# Substitutions in a minibinder against plastocyanin

The target was plastocyanin from *Synechococcus elongatus*.

Target sequence: QTVAIKMGADNGMLAFEPSTIEIQAGDTVQWVNNKLAPHNVVVEGQPELSHKDLAFSPGETFEATFSEPGTYTYYCEPHRGAGMVGKIVVQ

Starting binder sequence: SSEEAFKRFFKELIKLQEEFFKNKTEEGLERFKEEVRRKFEEAGGKDPKLKKLAEAFIAAAEEVVRINQ

Folding the sequences together gives this model.
Amino acid sequence: QTVAIKMGADNGMLAFEPSTIEIQAGDTVQWVNNKLAPHNVVVEGQPELSHKDLAFSPGETFEATFSEPGTYTYYCEPHRGAGMVGKIVVQ
Amino acid sequence: SSEEAFKRFFKELIKLQEEFFKNKTEEGLERFKEEVRRKFEEAGGKDPKLKKLAEAFIAAAEEVVRINQ
Repeated sequence: QTVAIKMGADNGMLAFEPSTIEIQAGDTVQWVNNKLAPHNVVVEGQPELSHKDLAFSPGETFEATFSEPGTYTYYCEPHRGAGMVGKIVVQ
Repeated sequence: SSEEAFKRFFKELIKLQEEFFKNKTEEGLERFKEEVRRKFEEAGGKDPKLKKLAEAFIAAAEEVVRINQ
């Protein structure tokens, strides 16, 4: 299964939308560049699941597949101070 | 190198943004914009990648102030 997360909420907040998701091991998360770029995704302690390159273009996407159960926290580097953080629970 | 200059500039903009986030006012926004411009000029004032990054940080800060009003 693929689950989409917006980078930059529809209302213009610097947030991942949704900010918390639950997925199954083997599912793919697709981040979609939505508003107030630039954005990236740093999954804490997980460089292989992270996408450090900044996305600038609206509609730009990148993906990661979560194979191992666990709770993963992540953030947008440029906007971490604004509270742009997320959580992925993999069952 | 060009990549090192970008990384250094990026880190400086994050530091400036952290100070802005402490008070999120119109005055704080104007100071943030001035400091971002100054850092861009210190970096040579011409690199289009740095300019694009600076503009994006300013736009996000403007939106933060708008939302908090």

All structures and outcomes described here were predicted by computation, and none was measured in an experiment.

## Trial 1: L50M + A60E

The binder substitutions L50M + A60E, both in helix 3, were predicted to be advantageous and were kept. The starting design had no reliable placement on the target. Now E60 rested against target L36 and H79 and hydrogen-bonded to the histidine, while M50 made no lasting contact. This suggested a role for position 60, although neither change was tested alone.

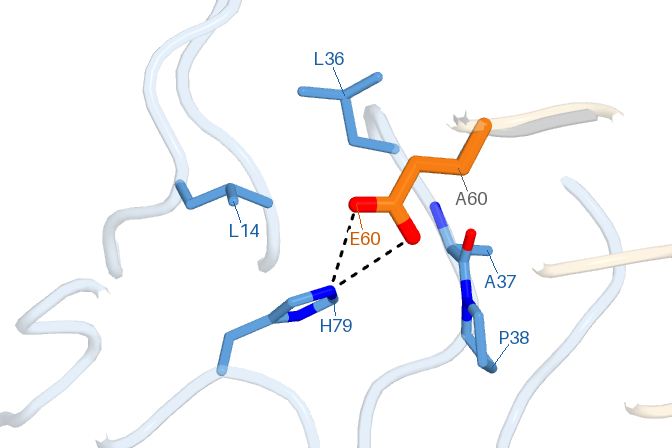
A60E with target L36, P38 and H79, the old binder overlaid on the new pose (old side chain gray, new one orange, target residues blue). In every panel, a dashed line is a polar contact in that particular model; the text counts only contacts that most of the models share.

## Trial 2: V64W

V64W, in helix 3, came out far behind the best design so far in the prediction. The valine had only grazed target L36, and with tryptophan the binder's placement became uncertain. There may have been too little room for an indole ring.

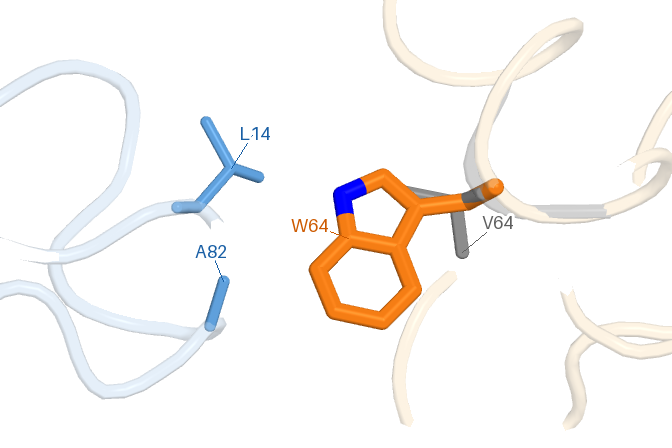
V64W with target L14 and A82, the old binder overlaid on the new pose.

## Trial 3: E60Q

E60Q was predicted to be strongly advantageous and was carried forward. Glutamine kept the packing against target L36 and H79 and the hydrogen bond to H79, while binder Q17 gained a hydrogen bond to the backbone of target P78. A neutral amide probably cost less to bury beside a leucine than a charged carboxylate did.

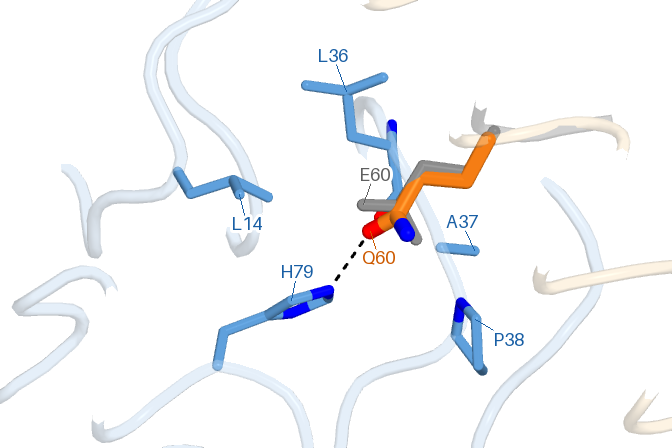
E60Q with target L14, L36, A37, P38 and H79.

## Trial 4: Q60V

The prediction put Q60V behind the glutamine design. Valine lay against target L14 and L36 but lost H79, to which its side chain could not hydrogen-bond. Other contacts shifted: binder E18 gained a hydrogen bond to the backbone of target G81, and binder F57 left target P38. The gains apparently did not cover the losses.

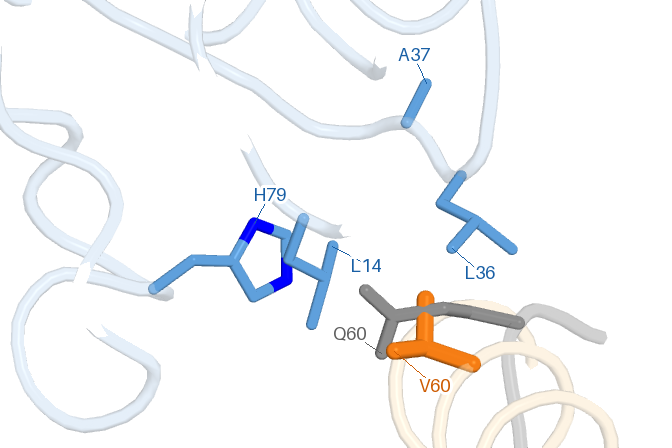
Q60V with target L14, L36, A37 and H79.

## Trial 5: I14K

In helix 1, I14K was predicted to be severely damaging. Isoleucine had rested on target P78, whereas the lysine variant had no dependable binding geometry. A charged side chain was probably a poor partner for the nonpolar proline ring, even with the acidic target E77 nearby.

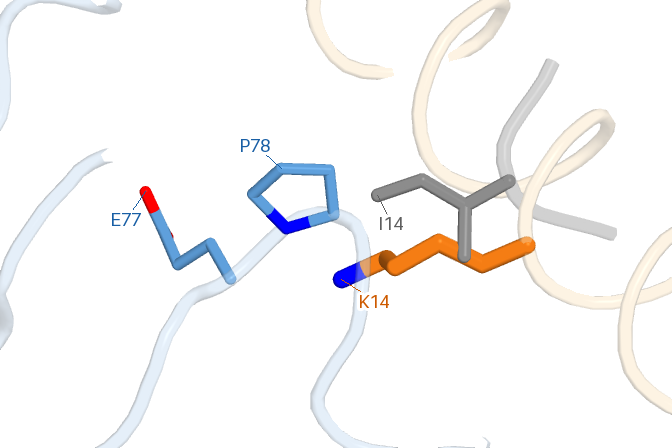
I14K with target E77 and P78.

## Trial 6: F57M

F57M, in helix 3, came out behind in the prediction. Methionine still met target P38, as phenylalanine had, but binder A56 lost its contact with that proline. A flat, rigid ring may have supported this patch better than a flexible chain.

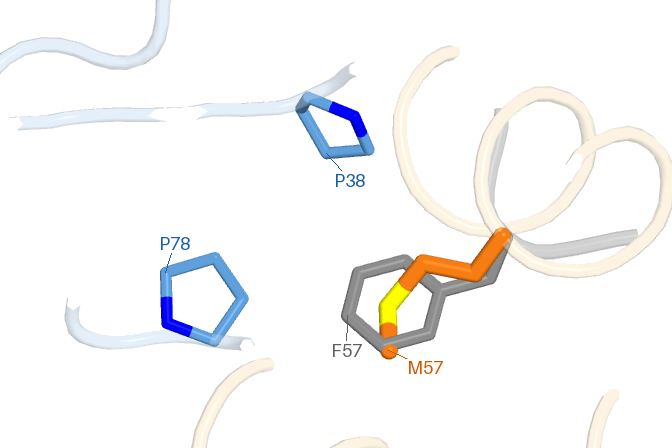
F57M with target P38 and P78.

## Trial 7: F10L + D47S

Together, F10L + D47S were predicted to be damaging. In helix 1, F10 had covered target L54, E77 and P78, while leucine only brushed the first two. Binder Q60 also lost its packing against target H79. Binder loop position 47 had no stable target contact in either form, so the smaller residue at position 10 was the likelier cause, though it was not isolated.

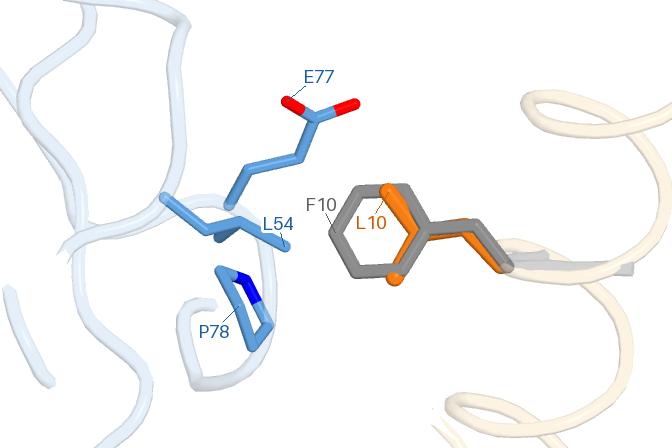
F10L with target L54, E77 and P78.

## Trial 8: F21A

With F21A, in helix 1, the design fell far behind in the prediction. The ring had lain against target L14 and A82, and alanine held neither. A new hydrogen bond between binder Q17 and target H79 apparently could not replace this hydrophobic contact.

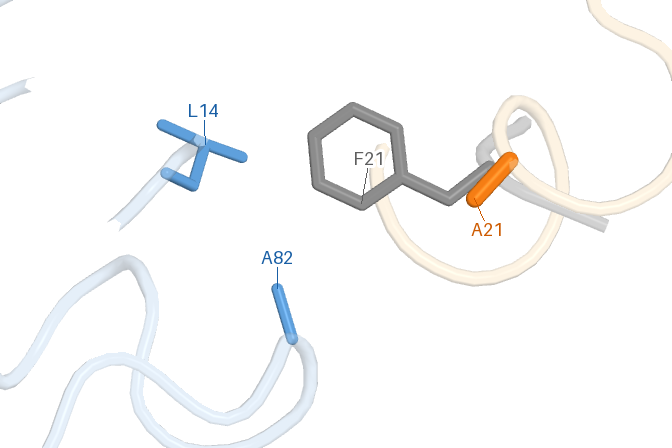
F21A with target L14 and A82.

## Trial 9: K7E

K7E, in helix 1, came out ahead in the prediction and became part of the best design so far. Lysine had made no persistent target contact, and glutamate placed a negative charge near target E77, which would ordinarily be repulsive. The contacts did not explain the gain.

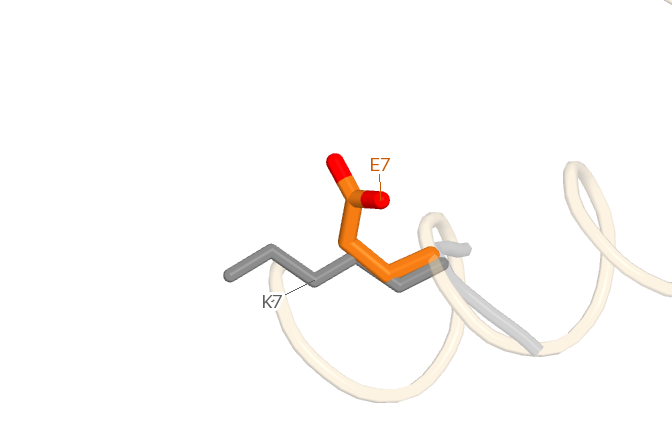
K7E, with no target residue near enough to be drawn.

## Trial 10: Q60L

Q60L was predicted to be damaging. Leucine touched target L14, L36 and H79 but gave up the hydrogen bond to H79. Binder A56 and F57 both lost target P38, although binder K11 gained a salt bridge to target E77. Nonpolar bulk seemed an incomplete replacement for the amide.

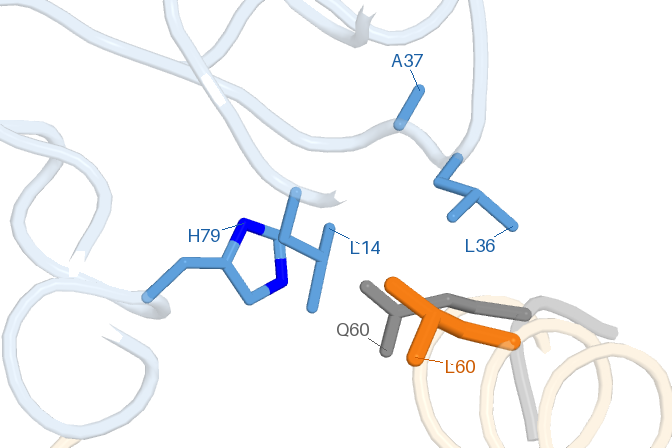
Q60L with target L14, L36, A37 and H79.

## Trial 11: A56W

The helix 3 substitution A56W came out far behind in the prediction. Alanine had fitted against target P38 and F56. Tryptophan met target A37 and F56 instead, and binder K52 lost its contact with target F56. The large ring probably disturbed a close fit that a methyl group allowed.

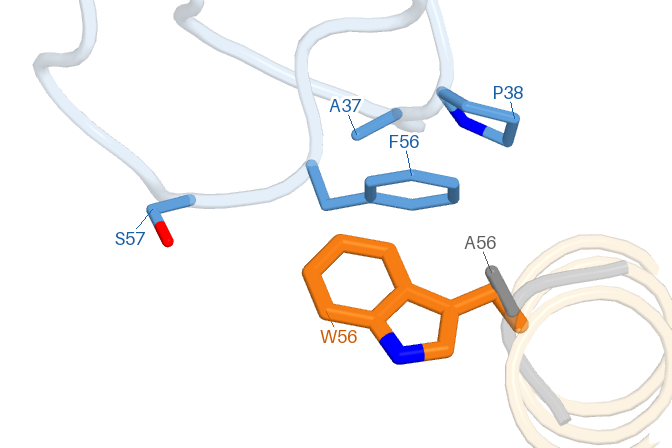
A56W with target A37, P38, F56 and S57.

## Trial 12: F57L

The prediction placed F57L behind the best design so far. Leucine preserved the contact with target P38, but binder L53 came away from target F56, among other shifts. As with methionine, a neighbouring contact was lost, suggesting that the aromatic ring helped to seat this stretch of helix 3.

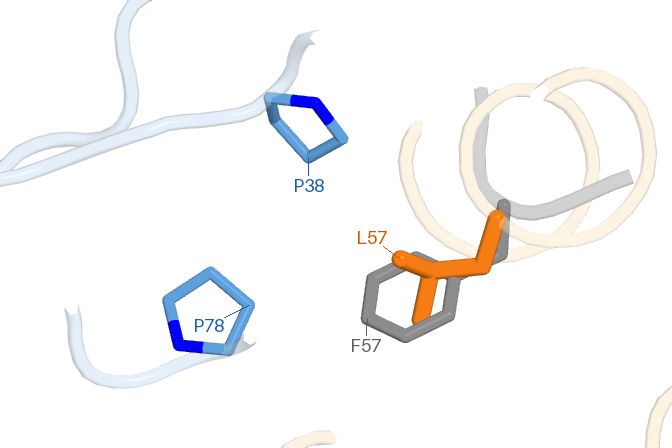
F57L with target P38 and P78.

## Trial 13: G28S + Q60A

G28S + Q60A was predicted to be strongly damaging. Alanine retained only target L36, losing both the packing and the hydrogen bond with target H79. Binder position 28, in helix 2, had no consistent target contact before or after. Loss of the amide was a plausible cause, but an effect of the serine could not be excluded.

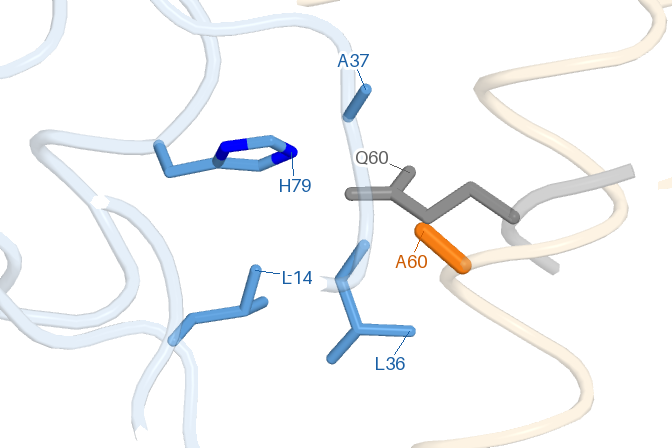
Q60A with target L14, L36, A37 and H79.

## Trial 14: F10L + I14V

The pair F10L + I14V finished far behind in the prediction. Binder L10 kept target E77 but lost L54 and P78, while binder V14 still reached P78. Shrinking two side chains a helical turn apart probably thinned the packing around this proline, even though binder F6 picked up target L54.

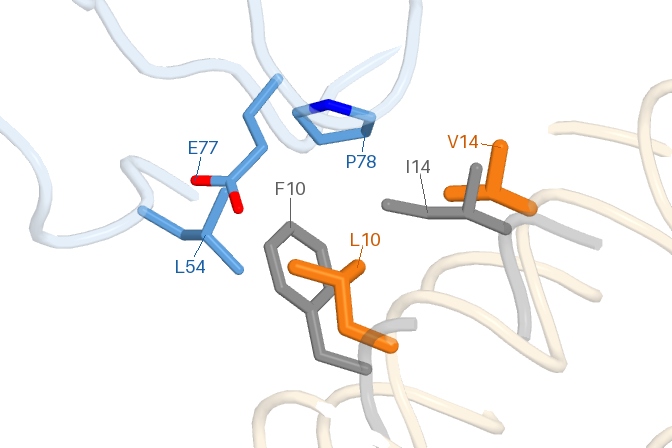
F10L + I14V with target L54, E77 and P78.

## Trial 15: Q60V

Q60V, this time in the design carrying E7, was again predicted to be damaging. Valine once more exchanged target H79 for L14, while binder F21 lost target L14 and binder F57 lost target P38. A new salt bridge between binder K11 and target E77 did not appear to compensate.

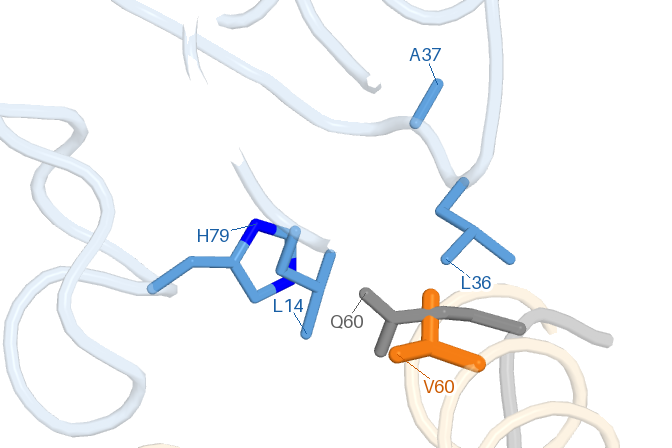
Q60V with target L14, L36, A37 and H79.

## Trial 16: F21I + E63L

In combination, F21I + E63L were predicted to be severely damaging. Binder F21 had contacted target L14 and A82, and binder E63 had leaned on target L36. The variant could not be placed with confidence. Loss of the ring would fit the F21A result, but either substitution could have contributed.

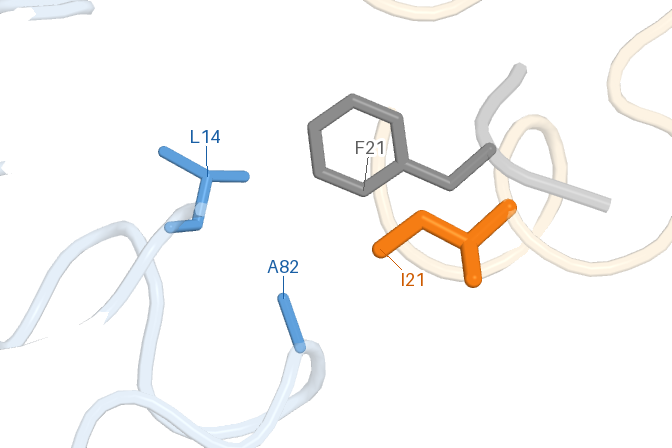
F21I with target L14 and A82.

## Trial 17: E18T + F57I

E18T + F57I came out far behind in the prediction. Binder E18 had skimmed target G81 and binder F57 had rested on target P38, but the variant had no well-defined position on the target. Both new residues were β-branched and may have suited their helices poorly, though their separate effects remained unknown.

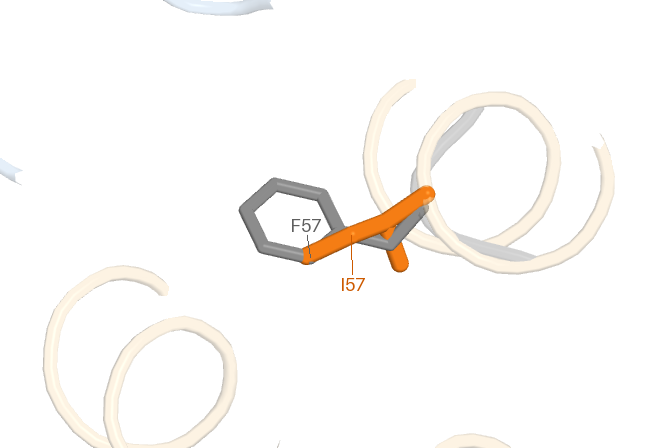
F57I, the old binder overlaid on the new pose, with no target residue near enough to be drawn.

## Trial 18: F10H + I14M

For F10H + I14M, the predicted effect was strongly damaging. Both original side chains had lain against target P78, and no reliable arrangement of the complex emerged without them. A more polar ring paired with a more flexible chain may have covered the proline poorly.

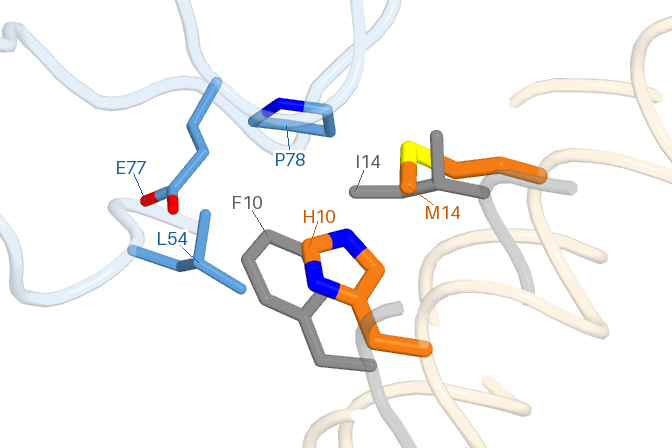
F10H + I14M with target L54, E77 and P78.

## The final design: K7E + L50M + A60Q

The best design overall came from trial 9 and was far ahead of the start in the prediction, with a confidently modelled interface. It carried K7E + L50M + A60Q, the last reached by way of glutamate.

Final binder sequence: SSEEAFERFFKELIKLQEEFFKNKTEEGLERFKEEVRRKFEEAGGKDPKMKKLAEAFIAQAEEVVRINQ

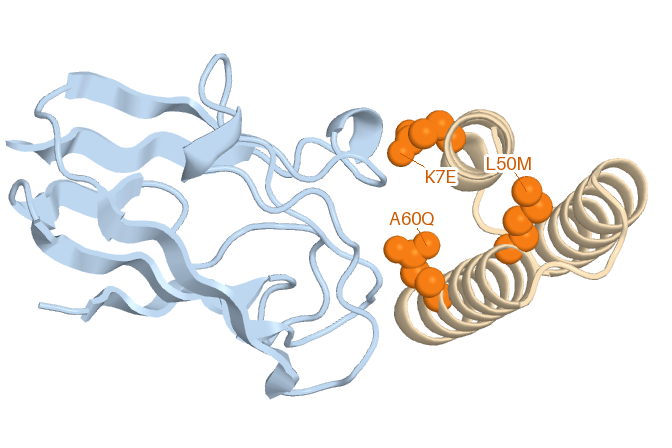
The final complex, with the target pale blue, the binder pale orange and side chains that differ from the start as orange spheres.

The predictions favored two helices laid across a largely nonpolar target surface formed mostly by loops. On binder helix 3, they preferred a neutral hydrogen-bonding residue at position 60, where glutamine met target L36 and H79 and came out ahead of glutamate, valine and leucine. They also favored a small residue at binder position 56, against target P38 and F56, and an aromatic ring at 57, against P38. Binder K52 and L53 added packing on target F56, as did binder E63 and I67 on target L36.

On binder helix 1, the favored arrangement had aromatic F10 and aliphatic I14 around target P78, binder Q17 hydrogen-bonded to that proline's backbone, and the ring of binder F21 over target L14 and A82. Glutamate was preferred to lysine at binder position 7, for no evident reason.

The changes to avoid in the binder, according to the predictions, were tryptophan at 56 or 64, lysine at 14, loss of the amide at 60, and smaller or non-aromatic replacements for the phenylalanines at 21, 57 and probably 10.